The binder, an antibody Fv, covers a largely helical surface of an HTH (helix-turn-helix) domain-containing protein from a Chloroflexota bacterium. This surface comprises an arginine-rich helix, the partly hydrophobic loop after it, and acidic residues on the next helix. All structures and effects described here are predicted, and none rests on a binding measurement.

Target sequence: MARLPQGEKERRKGRMARLLNRCRLGLTEVEIAEEMDVHRRTANNYLRELDEEGKAHRHGRKWFPG

Starting design: VH: QVQLVQSGAEVKKPGASVKVSCKASGYTFTGYFMNWVRQAPGQGLEWMGNILVSLGIPNYNEKFKNRVTMTRDTSTSTVYMELSSLRSEDTAVYYCAREDLVPIDYWGQGTLVTVSS VL: DIVMTQSPDSLAVSLGERATINCKSSQSIYDSYGKENFLTWYQQKPGQPPKLLIYWNSIRASGVPDRFSGSGSGTDFTLTISSLQAEDVAVYYCQNHYSYPLTFGGGTKVEIK

Predicted starting complex, target first:
């Protein structure tokens, strides 16, 4: 995985959190990865970090805003 | 440049349905939400809902959720809003408006829908 | 639903003078994650669709003159036009962009005195 420019990870995580807030019925990890234009592994890592921060949570196969 | 071109004005009777189209050009269609906002004559703005264009997932204002359907066709870069069971208070200009998760930044020209007996 | 209340409903200002429009939300629209107020301002001239003016309370949209500025936080917001020009005659709307349903203020009509 290539190194991101400084601050790009935090920008992507912020955008991902905003996406979840706009899709309150939930999105799957694959849907999030596609919408964010990132690899599925990257989406999973960001979602787990957002979960730890209380900004996302998972129920079944779907992710929801925190 | 970014353009949102809407279908023409409609005159409808109470109880009918209307389907307004909004054709997008000048940007990557699937990268945005499309909002629908209406404005009754001499009145303010009212948000009806939006659709996440890439996935076709709508979010409706609860006020309209039993009467409104929002869809898109990625092959023609067009979004649609259909409002059923029309009443006179639905007379308004209906706008489509693009959103990139921050502001609604570009608006269509509006479509006047007149509901009269 | 978050109710957005604008004041005044209309105001008349001499050319070159300051115009001030207030907007109050029924609950906070400050997002602690992004540390931003999700308050948007639009300008609408007769016969035209609304035009984006300011978002996140203080960021001017592309092409918007610097005489337009937004201020405030939480529930109390202000749009200021520092030196009113003839082309600024319009109705101005604030909008909650924090949570669904997205809601607008009732509008403020700005006229030349």
């Amino acid at each position: 995985m290539a190194r991101l420019p400084q601050g790009e990870k935090e920008r992507r995580k912020g955008r991902m959190a905003r996406l979840l807030n706009r899709c309150r019925l939930g999105l799957t990890e694959v849907e999030i990865a596609e919408e964010m234009d990132v690899h599925r592994r990257t989406a999973n890592n960001y979602l787990r970090e957002l979960d730890e921060e209380g900004k996302a949570h998972r129920h079944g196969r779907k992710w929801f805003p925190g | 440049q970014v353009q949102l071109v809407q279908s023409g004005a409609e005159v409808k009777k109470p109880g009918a349905s209307v389907k307004v189209s909004c054709k997008a050009s000048g940007y990557t269609f699937t990268g945005y939400f499309m909002n629908w906002v209406r404005q009754a004559p001499g009145q303010g703005l009212e948000w009806m809902g939006n659709i996440l264009v890439s996935l076709g997932i709508p979010n409706y204002n609860e006020k309209f959720k039993n009467r409104v359907t929002m869809t898109r066709d990625t092959s023609t870069s067009t979004v649609y809003m259909e409002l059923s069971s029309l009443r006179s208070e639905d007379t308004a200009v209906y706008y489509c408006a693009r959103e990139d998760l921050v502001p609604i930044d570009y608006w269509g020209q509006g479509t006047l829908v007149t509901v009269s007996s | 639903d978050i109710v957005m209340t604008q004041s005044p409903d209309s105001l008349a200002v001499s050319l070159g003078e300051r115009a001030t429009i207030n907007c109050k939300s029924s609950q906070s629209i400050y997002d602690s994650y992004g540390k931003e107020n999700f308050l948007t301002w639009y300008q609408q001239k007769p016969g035209q669709p609304p035009k984006l003016l300011i978002y996140w309370n203080s960021i001017r949209a592309s092409g918007v003159p610097d005489r337009f500025s937004g201020s405030g936080s939480g529930t109390d917001f202000t749009l200021t036009i520092s030196s009113l020009q003839a082309e600024d005659v319009a109705v101005y709307y604030c909008q909650n962009h924090y949570s669904y349903p997205l809601t607008f203020g009732g509008g403020t009509k700005v006229e030349i005195k």

The prefixes H: and L: mark the binder's heavy and light chains, and target residues carry no prefix. Numbering is sequential along each chain, not by an antibody scheme.

In the starting design, H:E99 forms a salt bridge with R22, which H:F33, H:L101 and L:Y100 also pack against. CDR-H2 lies over E31 and E35, while CDR-L1 reaches from R18 to K55. Each variant is built on and compared with the best design so far, the template, and replaces it only if predicted to bind better.

## Variant 1

H:G31K/H:I57Q/L:N37Y changes three loops. H:I57 in CDR-H2 grazes L27, while H:G31 in CDR-H1 and L:N37 in CDR-L1 make no consistent contact. In terms of predicted binding, the variant is an improvement over the starting design, and it becomes the template.

H:Q57 packs against L25 and hydrogen-bonds to the G26 backbone, which an isoleucine side chain cannot do. H:K31 just reaches D37, L:Y37 stays clear of the target, and the H:L101 backbone gains a hydrogen bond to R18. The glutamine is a plausible contributor, though its effect is not isolated.

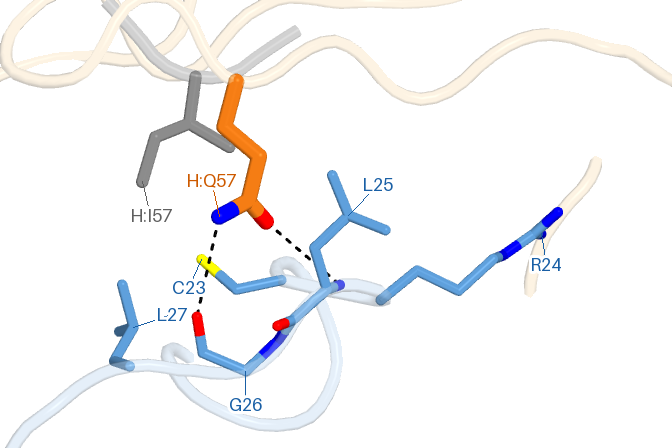
H:I57Q beside target residues C23 to L27, with the old side chain gray, the new one orange and the target's residues blue. In every panel, a dashed line is a polar contact in that particular model; only those that persist from model to model count as bonds in the text.

## Variant 2

H:Q57I/L:Y33S replaces the glutamine at L25 and G26, along with the CDR-L1 tyrosine that packs against K13, G14, L50 and K55. The pair greatly weakens predicted binding.

H:I57 only brushes L27, and L:S33 has marginal contact with G14, A17 and K55. Serine is probably too small to span two helices as the ring does, but the lost hydrogen bond to G26 may matter too.

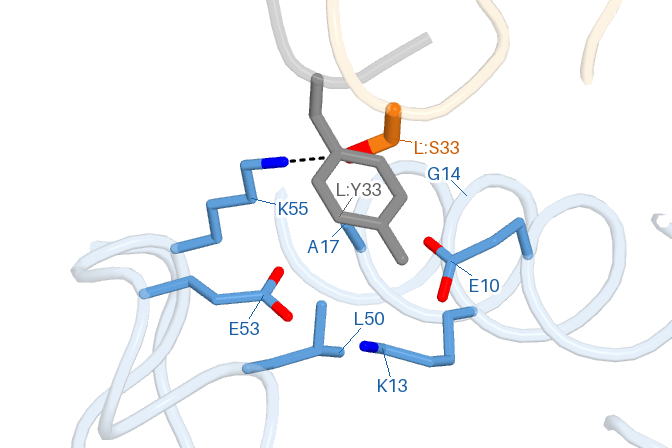
L:Y33S with K13, G14, A17, L50 and K55.

## Variant 3

H:K31V/L:D31E/L:Y98E alters two residues that lightly touch the target, H:K31 at D37 and L:Y98 at R22, plus L:D31, which has no stable contact. Predicted binding to the target is impaired.

L:E31 gains a salt bridge with R18, L:E98 stays at the fringe of R22, and H:V31 grazes E35. The H:L101 hydrogen bond to R18 disappears. Removing a positive charge near acidic D37 may outweigh the new salt bridge, although the contacts do not settle this.

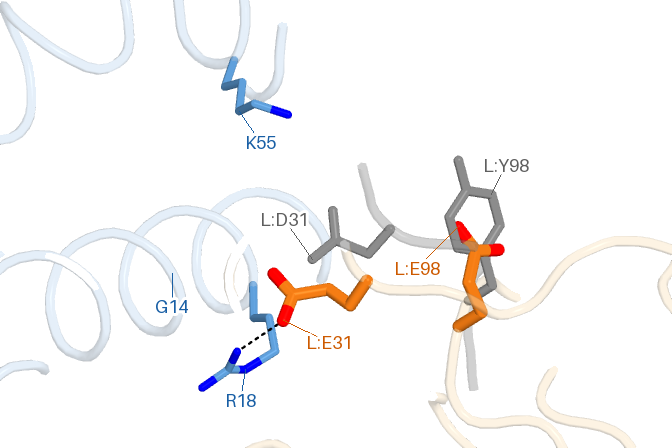
L:D31E and L:Y98E with G14, R18 and K55.

## Variant 4

H:Q57I/H:L101A/L:F38Y changes the glutamine at the target loop, the CDR-H3 leucine lying against R15, L19 and R22, and the CDR-L1 phenylalanine on R18. In terms of predicted binding, this is a large step backward.

The variant has no reliable modelled pose, so its contacts cannot be read. Alanine would cover much less of the helix around L19, which is one possible cause.

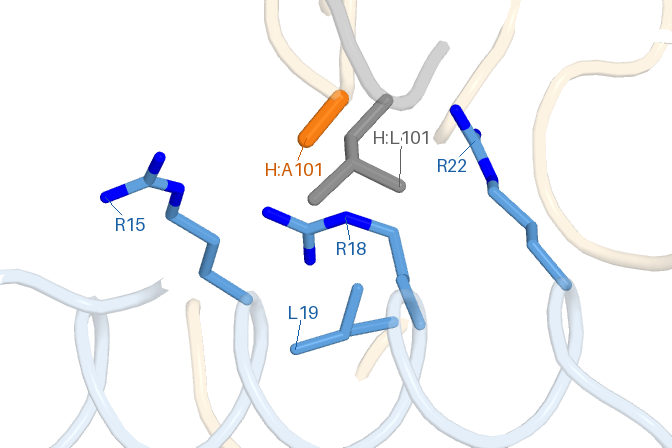
H:L101A with R15, R18, L19 and R22.

## Variant 5

H:L52F/L:F38L enlarges a CDR-H2 residue that packs against E35 and shrinks the one on R18. The pair greatly improves predicted binding, and the variant becomes the template.

H:F52 keeps E35 and adds C23 and L27, while L:L38 still packs against R18. Elsewhere, H:K31 hydrogen-bonds to the E34 backbone, L:D31 forms a salt bridge with R18, and L:Y33 extends to E10. Hydrogen bonds from H:S54 to E35 and from H:L101 to R18 are lost. The larger ring probably covers the hydrophobic patch at C23 and L27 better, and the smaller L:L38 may help the binder settle, but their shares cannot be separated.

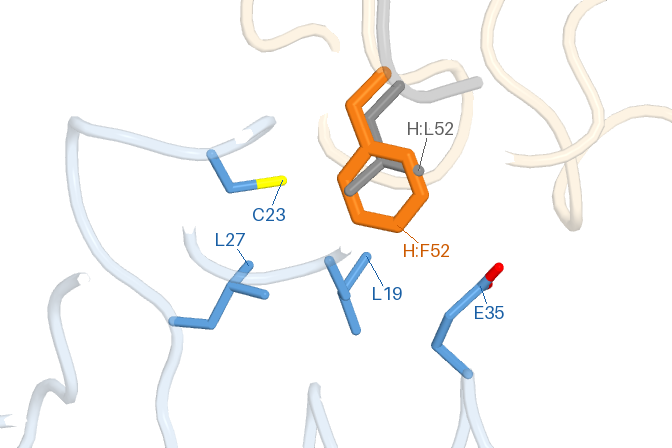
H:L52F with L19, C23, L27 and E35.

## Variant 6

H:L55Y/H:D100Y puts tyrosines in place of the CDR-H2 leucine on E31 and the CDR-H3 aspartate, which in this template forms a salt bridge with R15. Binding is predicted to be severely impaired.

No dependable pose emerges. Tyrosine cannot supply the charge that pairs with R15, and either ring may crowd the interface.

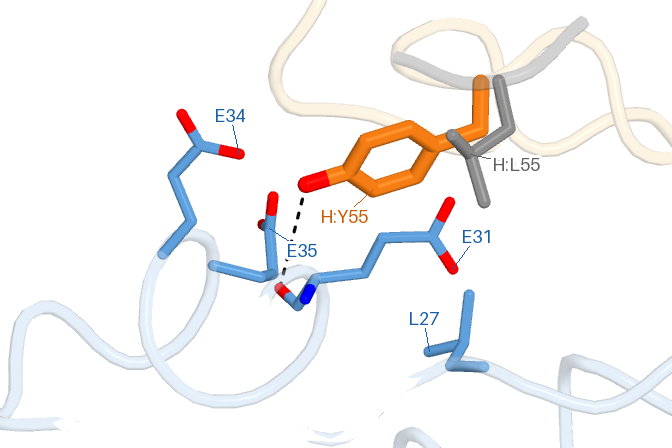
H:L55Y with L27, E31, E34 and E35.

## Variant 7

H:L55I/H:D100E/H:L101A makes conservative changes at the contacts with E31 and R15, and trims the leucine on R15, L19 and R22. For predicted binding, the variant is a major setback relative to the template.

Its placement on the target is uncertain. Keeping the negative charge is not enough in this combination, perhaps because alanine leaves a gap or glutamate has a different reach.

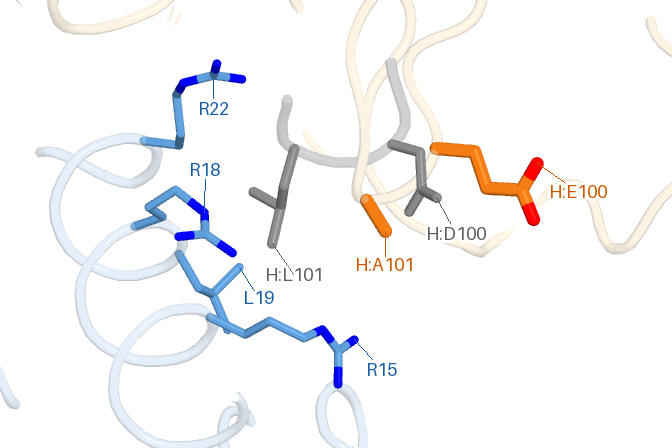
H:L101A and H:D100E with R15, R18, L19 and R22.

## Variant 8

H:F52G/H:L55E/L:S32N removes the ring on C23, L27 and E35, charges the position facing E31, and changes a CDR-L1 serine that grazes K55. These mutations sharply weaken predicted binding.

There is no trustworthy pose to inspect. Glycine would uncover the hydrophobic patch, and a glutamate beside E31 would be expected to repel it.

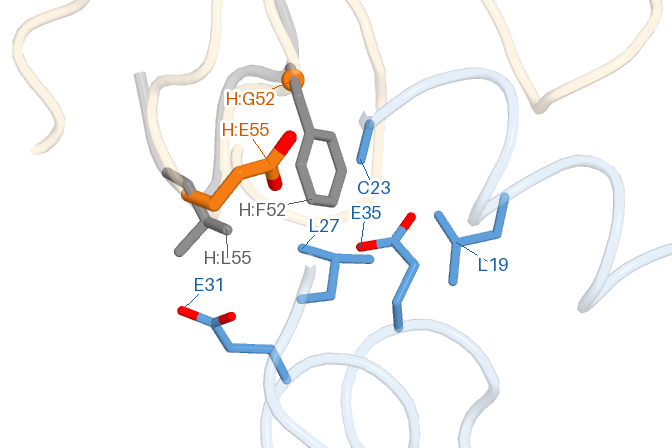
H:F52G and H:L55E with C23, L27, E31 and E35.

## Variant 9

H:D100Y/L:Y100K replaces the acidic partner of R15 and the CDR-L3 tyrosine that packs against R22 and hydrogen-bonds to its backbone. Predicted binding to the target is heavily impaired.

The complex cannot be modelled with confidence. Both mutations make the binder more positive opposite an arginine-rich helix, a likely electrostatic penalty.

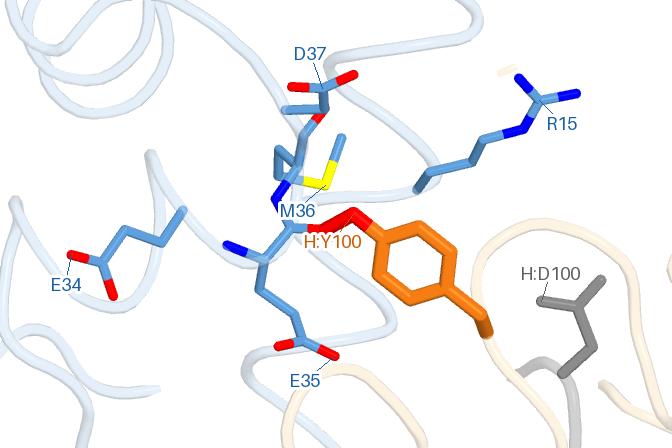
H:D100Y with R15, E34, E35 and D37.

## Variant 10

H:L55H/H:Q57F/H:L101Y introduces three rings. The original residues contact E31, the C23/L25 loop, and the R15/L19/R22 helix face, respectively. In terms of predicted binding, the variant falls far behind the template.

No convincing pose results. These sites may lack room for rigid aromatic side chains, though no contacts are available to confirm it.

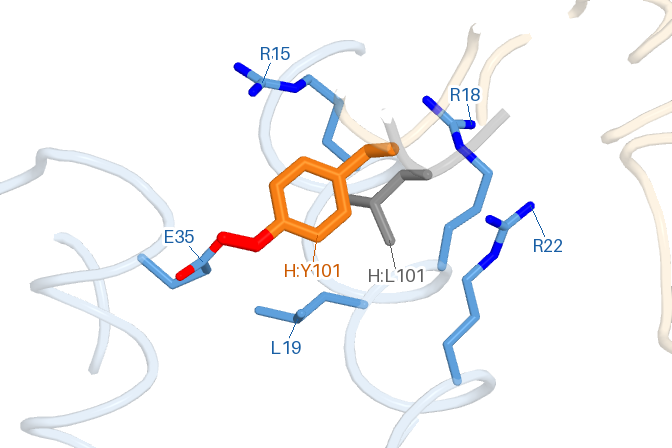
H:L101Y with R15, L19, R22 and E35.

## Variant 11

L:S32A/L:Y33D/L:Y98G is confined to the light chain. L:Y33 packs against E10, K13, G14, L50 and K55 and hydrogen-bonds to E53, whereas L:S32 skims K55 and L:Y98 has no lasting contact. The mutations greatly weaken predicted binding.

L:D33 forms a salt bridge with K55 but touches nothing else. L:A32 makes no steady contact, and L:G98 grazes R22. The packing of L:W56 on R18 and of L:L102 on R22 is also lost. One ion pair apparently cannot replace the ring's broad coverage, and glycine may also loosen CDR-L3.

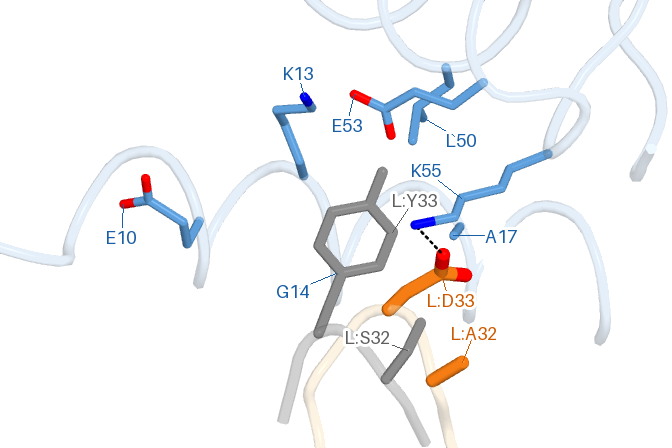
L:Y33D and L:S32A with E10, K13, G14, L50, E53 and K55.

## Variant 12

H:K31G/H:Q57I/L:H97R restores two starting residues and changes a CDR-L3 histidine whose backbone hydrogen-bonds to R22. In the template, H:K31 engages D37 and the E34 backbone, and H:Q57 rests on C23 and L25. Binding is predicted to be strongly impaired.

The pose is unresolved. Glycine cannot keep the salt bridge with D37, and the added arginine may repel R22.

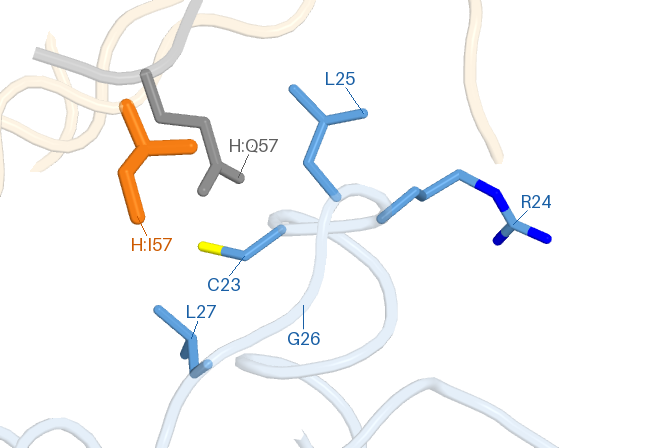
H:Q57I with C23, L25, G26 and L27.

## Variant 13

H:Q57I/H:E99M exchanges two polar residues for hydrophobic ones: the glutamine on C23 and L25, and the CDR-H3 glutamate paired with R22. In terms of predicted binding, this is a large step backward.

H:I57 touches L25 and L27 only lightly, and H:M99 merely brushes R22. Neighboring contacts shift, with H:F52 replacing H:F33 on L19, H:S54 regaining E35 and H:L101 packing against R18. H:K31 loses its bond to E34, and L:Y33 leaves E10. Leaving the enclosed R22 without its counter-charge is a likely cost, alongside the looser loop contact.

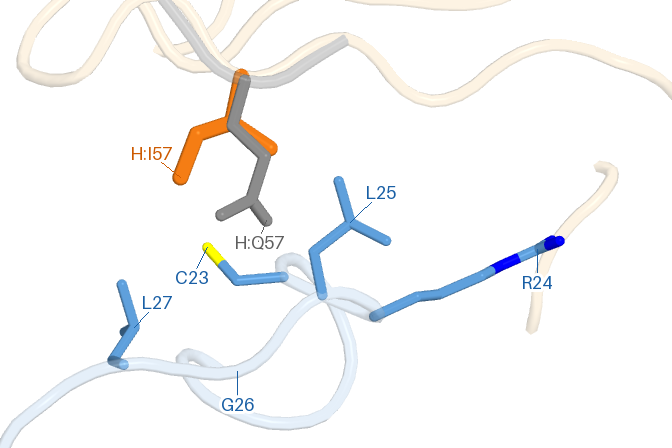
H:Q57I with C23, L25 and L27.

## Variant 14

H:L101P/L:Y98D changes the leucine that packs against the arginine-rich helix and makes a backbone hydrogen bond to R22, plus a tyrosine with no stable contact. The pair severely weakens predicted binding.

No credible pose is found. Proline restricts the backbone and has less reach than leucine, so it may disturb both the shape of CDR-H3 and its packing.

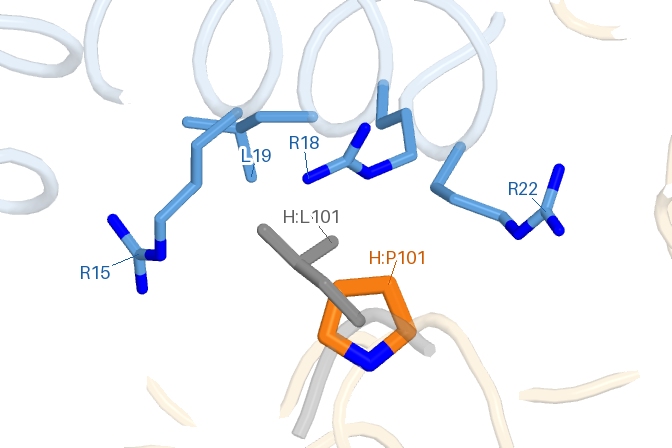
H:L101P with R15, R18, L19 and R22.

## Variant 15

H:K31N/H:L101I/L:Y33H alters the lysine at E34 and D37, the leucine over L19, and the tyrosine reaching from E10 to K55. Predicted binding to the target is greatly impaired.

The binder cannot be placed reliably. Asparagine lacks the charge, isoleucine branches closer to the backbone, and histidine is smaller than tyrosine, so several modest mismatches may add up.

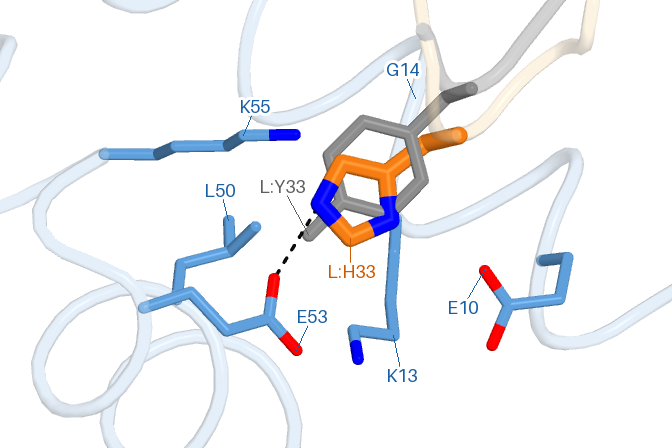
L:Y33H with E10, K13, G14, L50, E53 and K55.

## Variant 16

H:K31I/H:Q57E replaces the partner of E34 and D37 and the glutamine on C23 and L25. In terms of predicted binding, the variant is far poorer than the template.

Its pose remains in doubt. Isoleucine cannot pair with D37, and glutamate, although shaped like glutamine, brings a charge against hydrophobic residues.

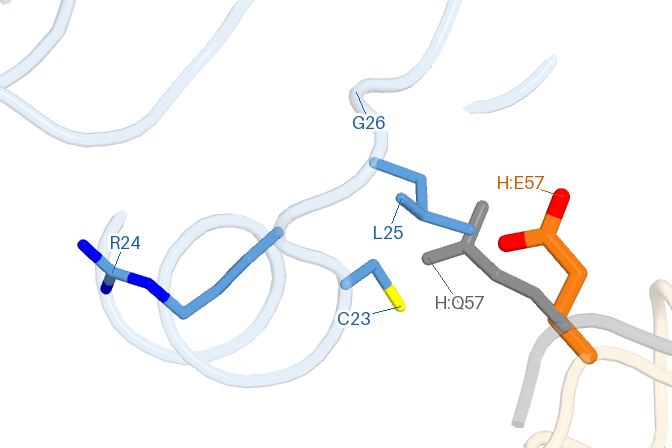
H:Q57E with C23, R24, L25 and G26.

## Variant 17

H:F33Y/H:F52L/L:H97L changes the CDR-H1 ring on L19, R22 and C23, the CDR-H2 ring on C23, L27 and E35, and the histidine whose backbone binds R22. Together they sharply weaken predicted binding.

No well-defined pose is obtained. Leucine presumably gives up the wider coverage seen in variant 5, and the added hydroxyl of H:Y33 may fit poorly near L19.

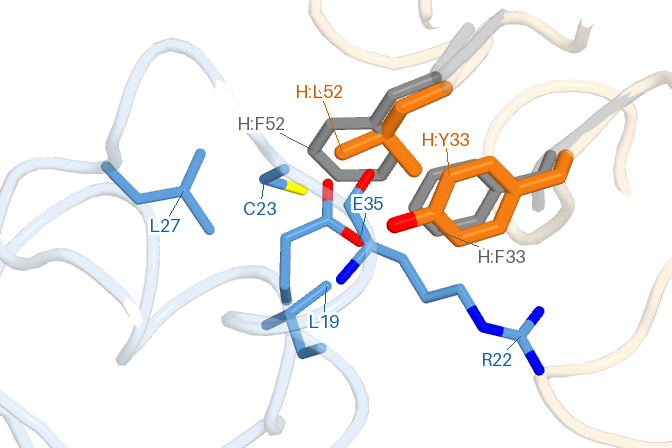
H:F33Y and H:F52L with L19, R22, C23, L27 and E35.

## Variant 18

L:Y33N/L:H97Y replaces the tyrosine spanning E10, K13, G14, L50, E53 and K55, and again the histidine at R22. Binding is predicted to be greatly impaired.

L:Y97 retains the backbone hydrogen bond to R22, but L:N33 packs against only A17 and K55. The reduced coverage is the more visible explanation, consistent with the other smaller residues tried at this position.

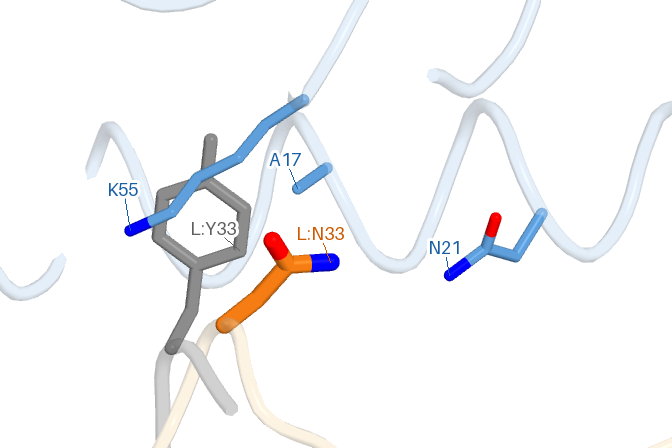
L:Y33N with A17, N21 and K55, showing the old binder laid onto the new pose.

## Final design

The best design is variant 5, which carries H:G31K/H:L52F/H:I57Q/L:N37Y/L:F38L. It is predicted to bind far better than the starting design, and its interface is modelled with confidence.

Final sequences: VH: QVQLVQSGAEVKKPGASVKVSCKASGYTFTKYFMNWVRQAPGQGLEWMGNIFVSLGQPNYNEKFKNRVTMTRDTSTSTVYMELSSLRSEDTAVYYCAREDLVPIDYWGQGTLVTVSS VL: DIVMTQSPDSLAVSLGERATINCKSSQSIYDSYGKEYLLTWYQQKPGQPPKLLIYWNSIRASGVPDRFSGSGSGTDFTLTISSLQAEDVAVYYCQNHYSYPLTFGGGTKVEIK

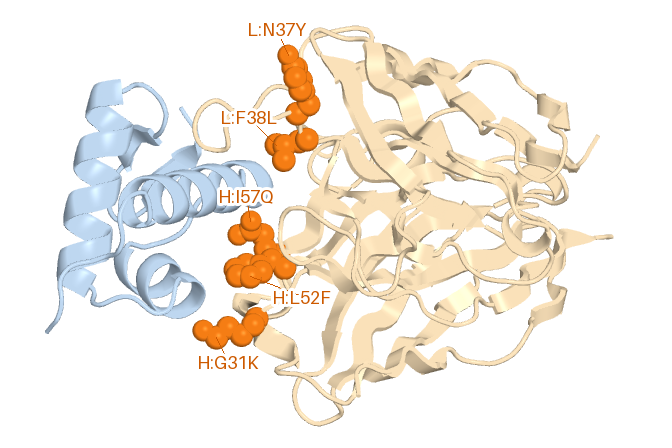
The final complex, with the target pale blue, the binder pale orange and side chains that differ from the start as orange spheres.

## What the target favors

Every variant combines mutations, so preferences at single positions are inferences. The predictions favor a binder that surrounds R22, with an acid at H:99, packing from H:F33, H:L101, L:Y100 and L:L102, and hydrogen bonds from H:N59, L:H97 and L:Y100. They also favor matched charges on either side: aspartates at H:100 and L:31 for R15 and R18, and lysine at H:31 for D37.

Shape appears equally important. The favored side chains are phenylalanine at H:52 over C23 and L27, neutral glutamine at H:57 along the loop, and leucine at H:55, H:101 and L:38 against E31, L19 and R18, respectively. At L:33, tyrosine offers the breadth to cover the surface from E10 to K55.

The predictions argue against shrinking H:F52 or L:Y33, reshaping H:L55 or H:L101, removing the acids of CDR-H3, placing like charges opposite R22 or E31, and trading broad packing for a single salt bridge.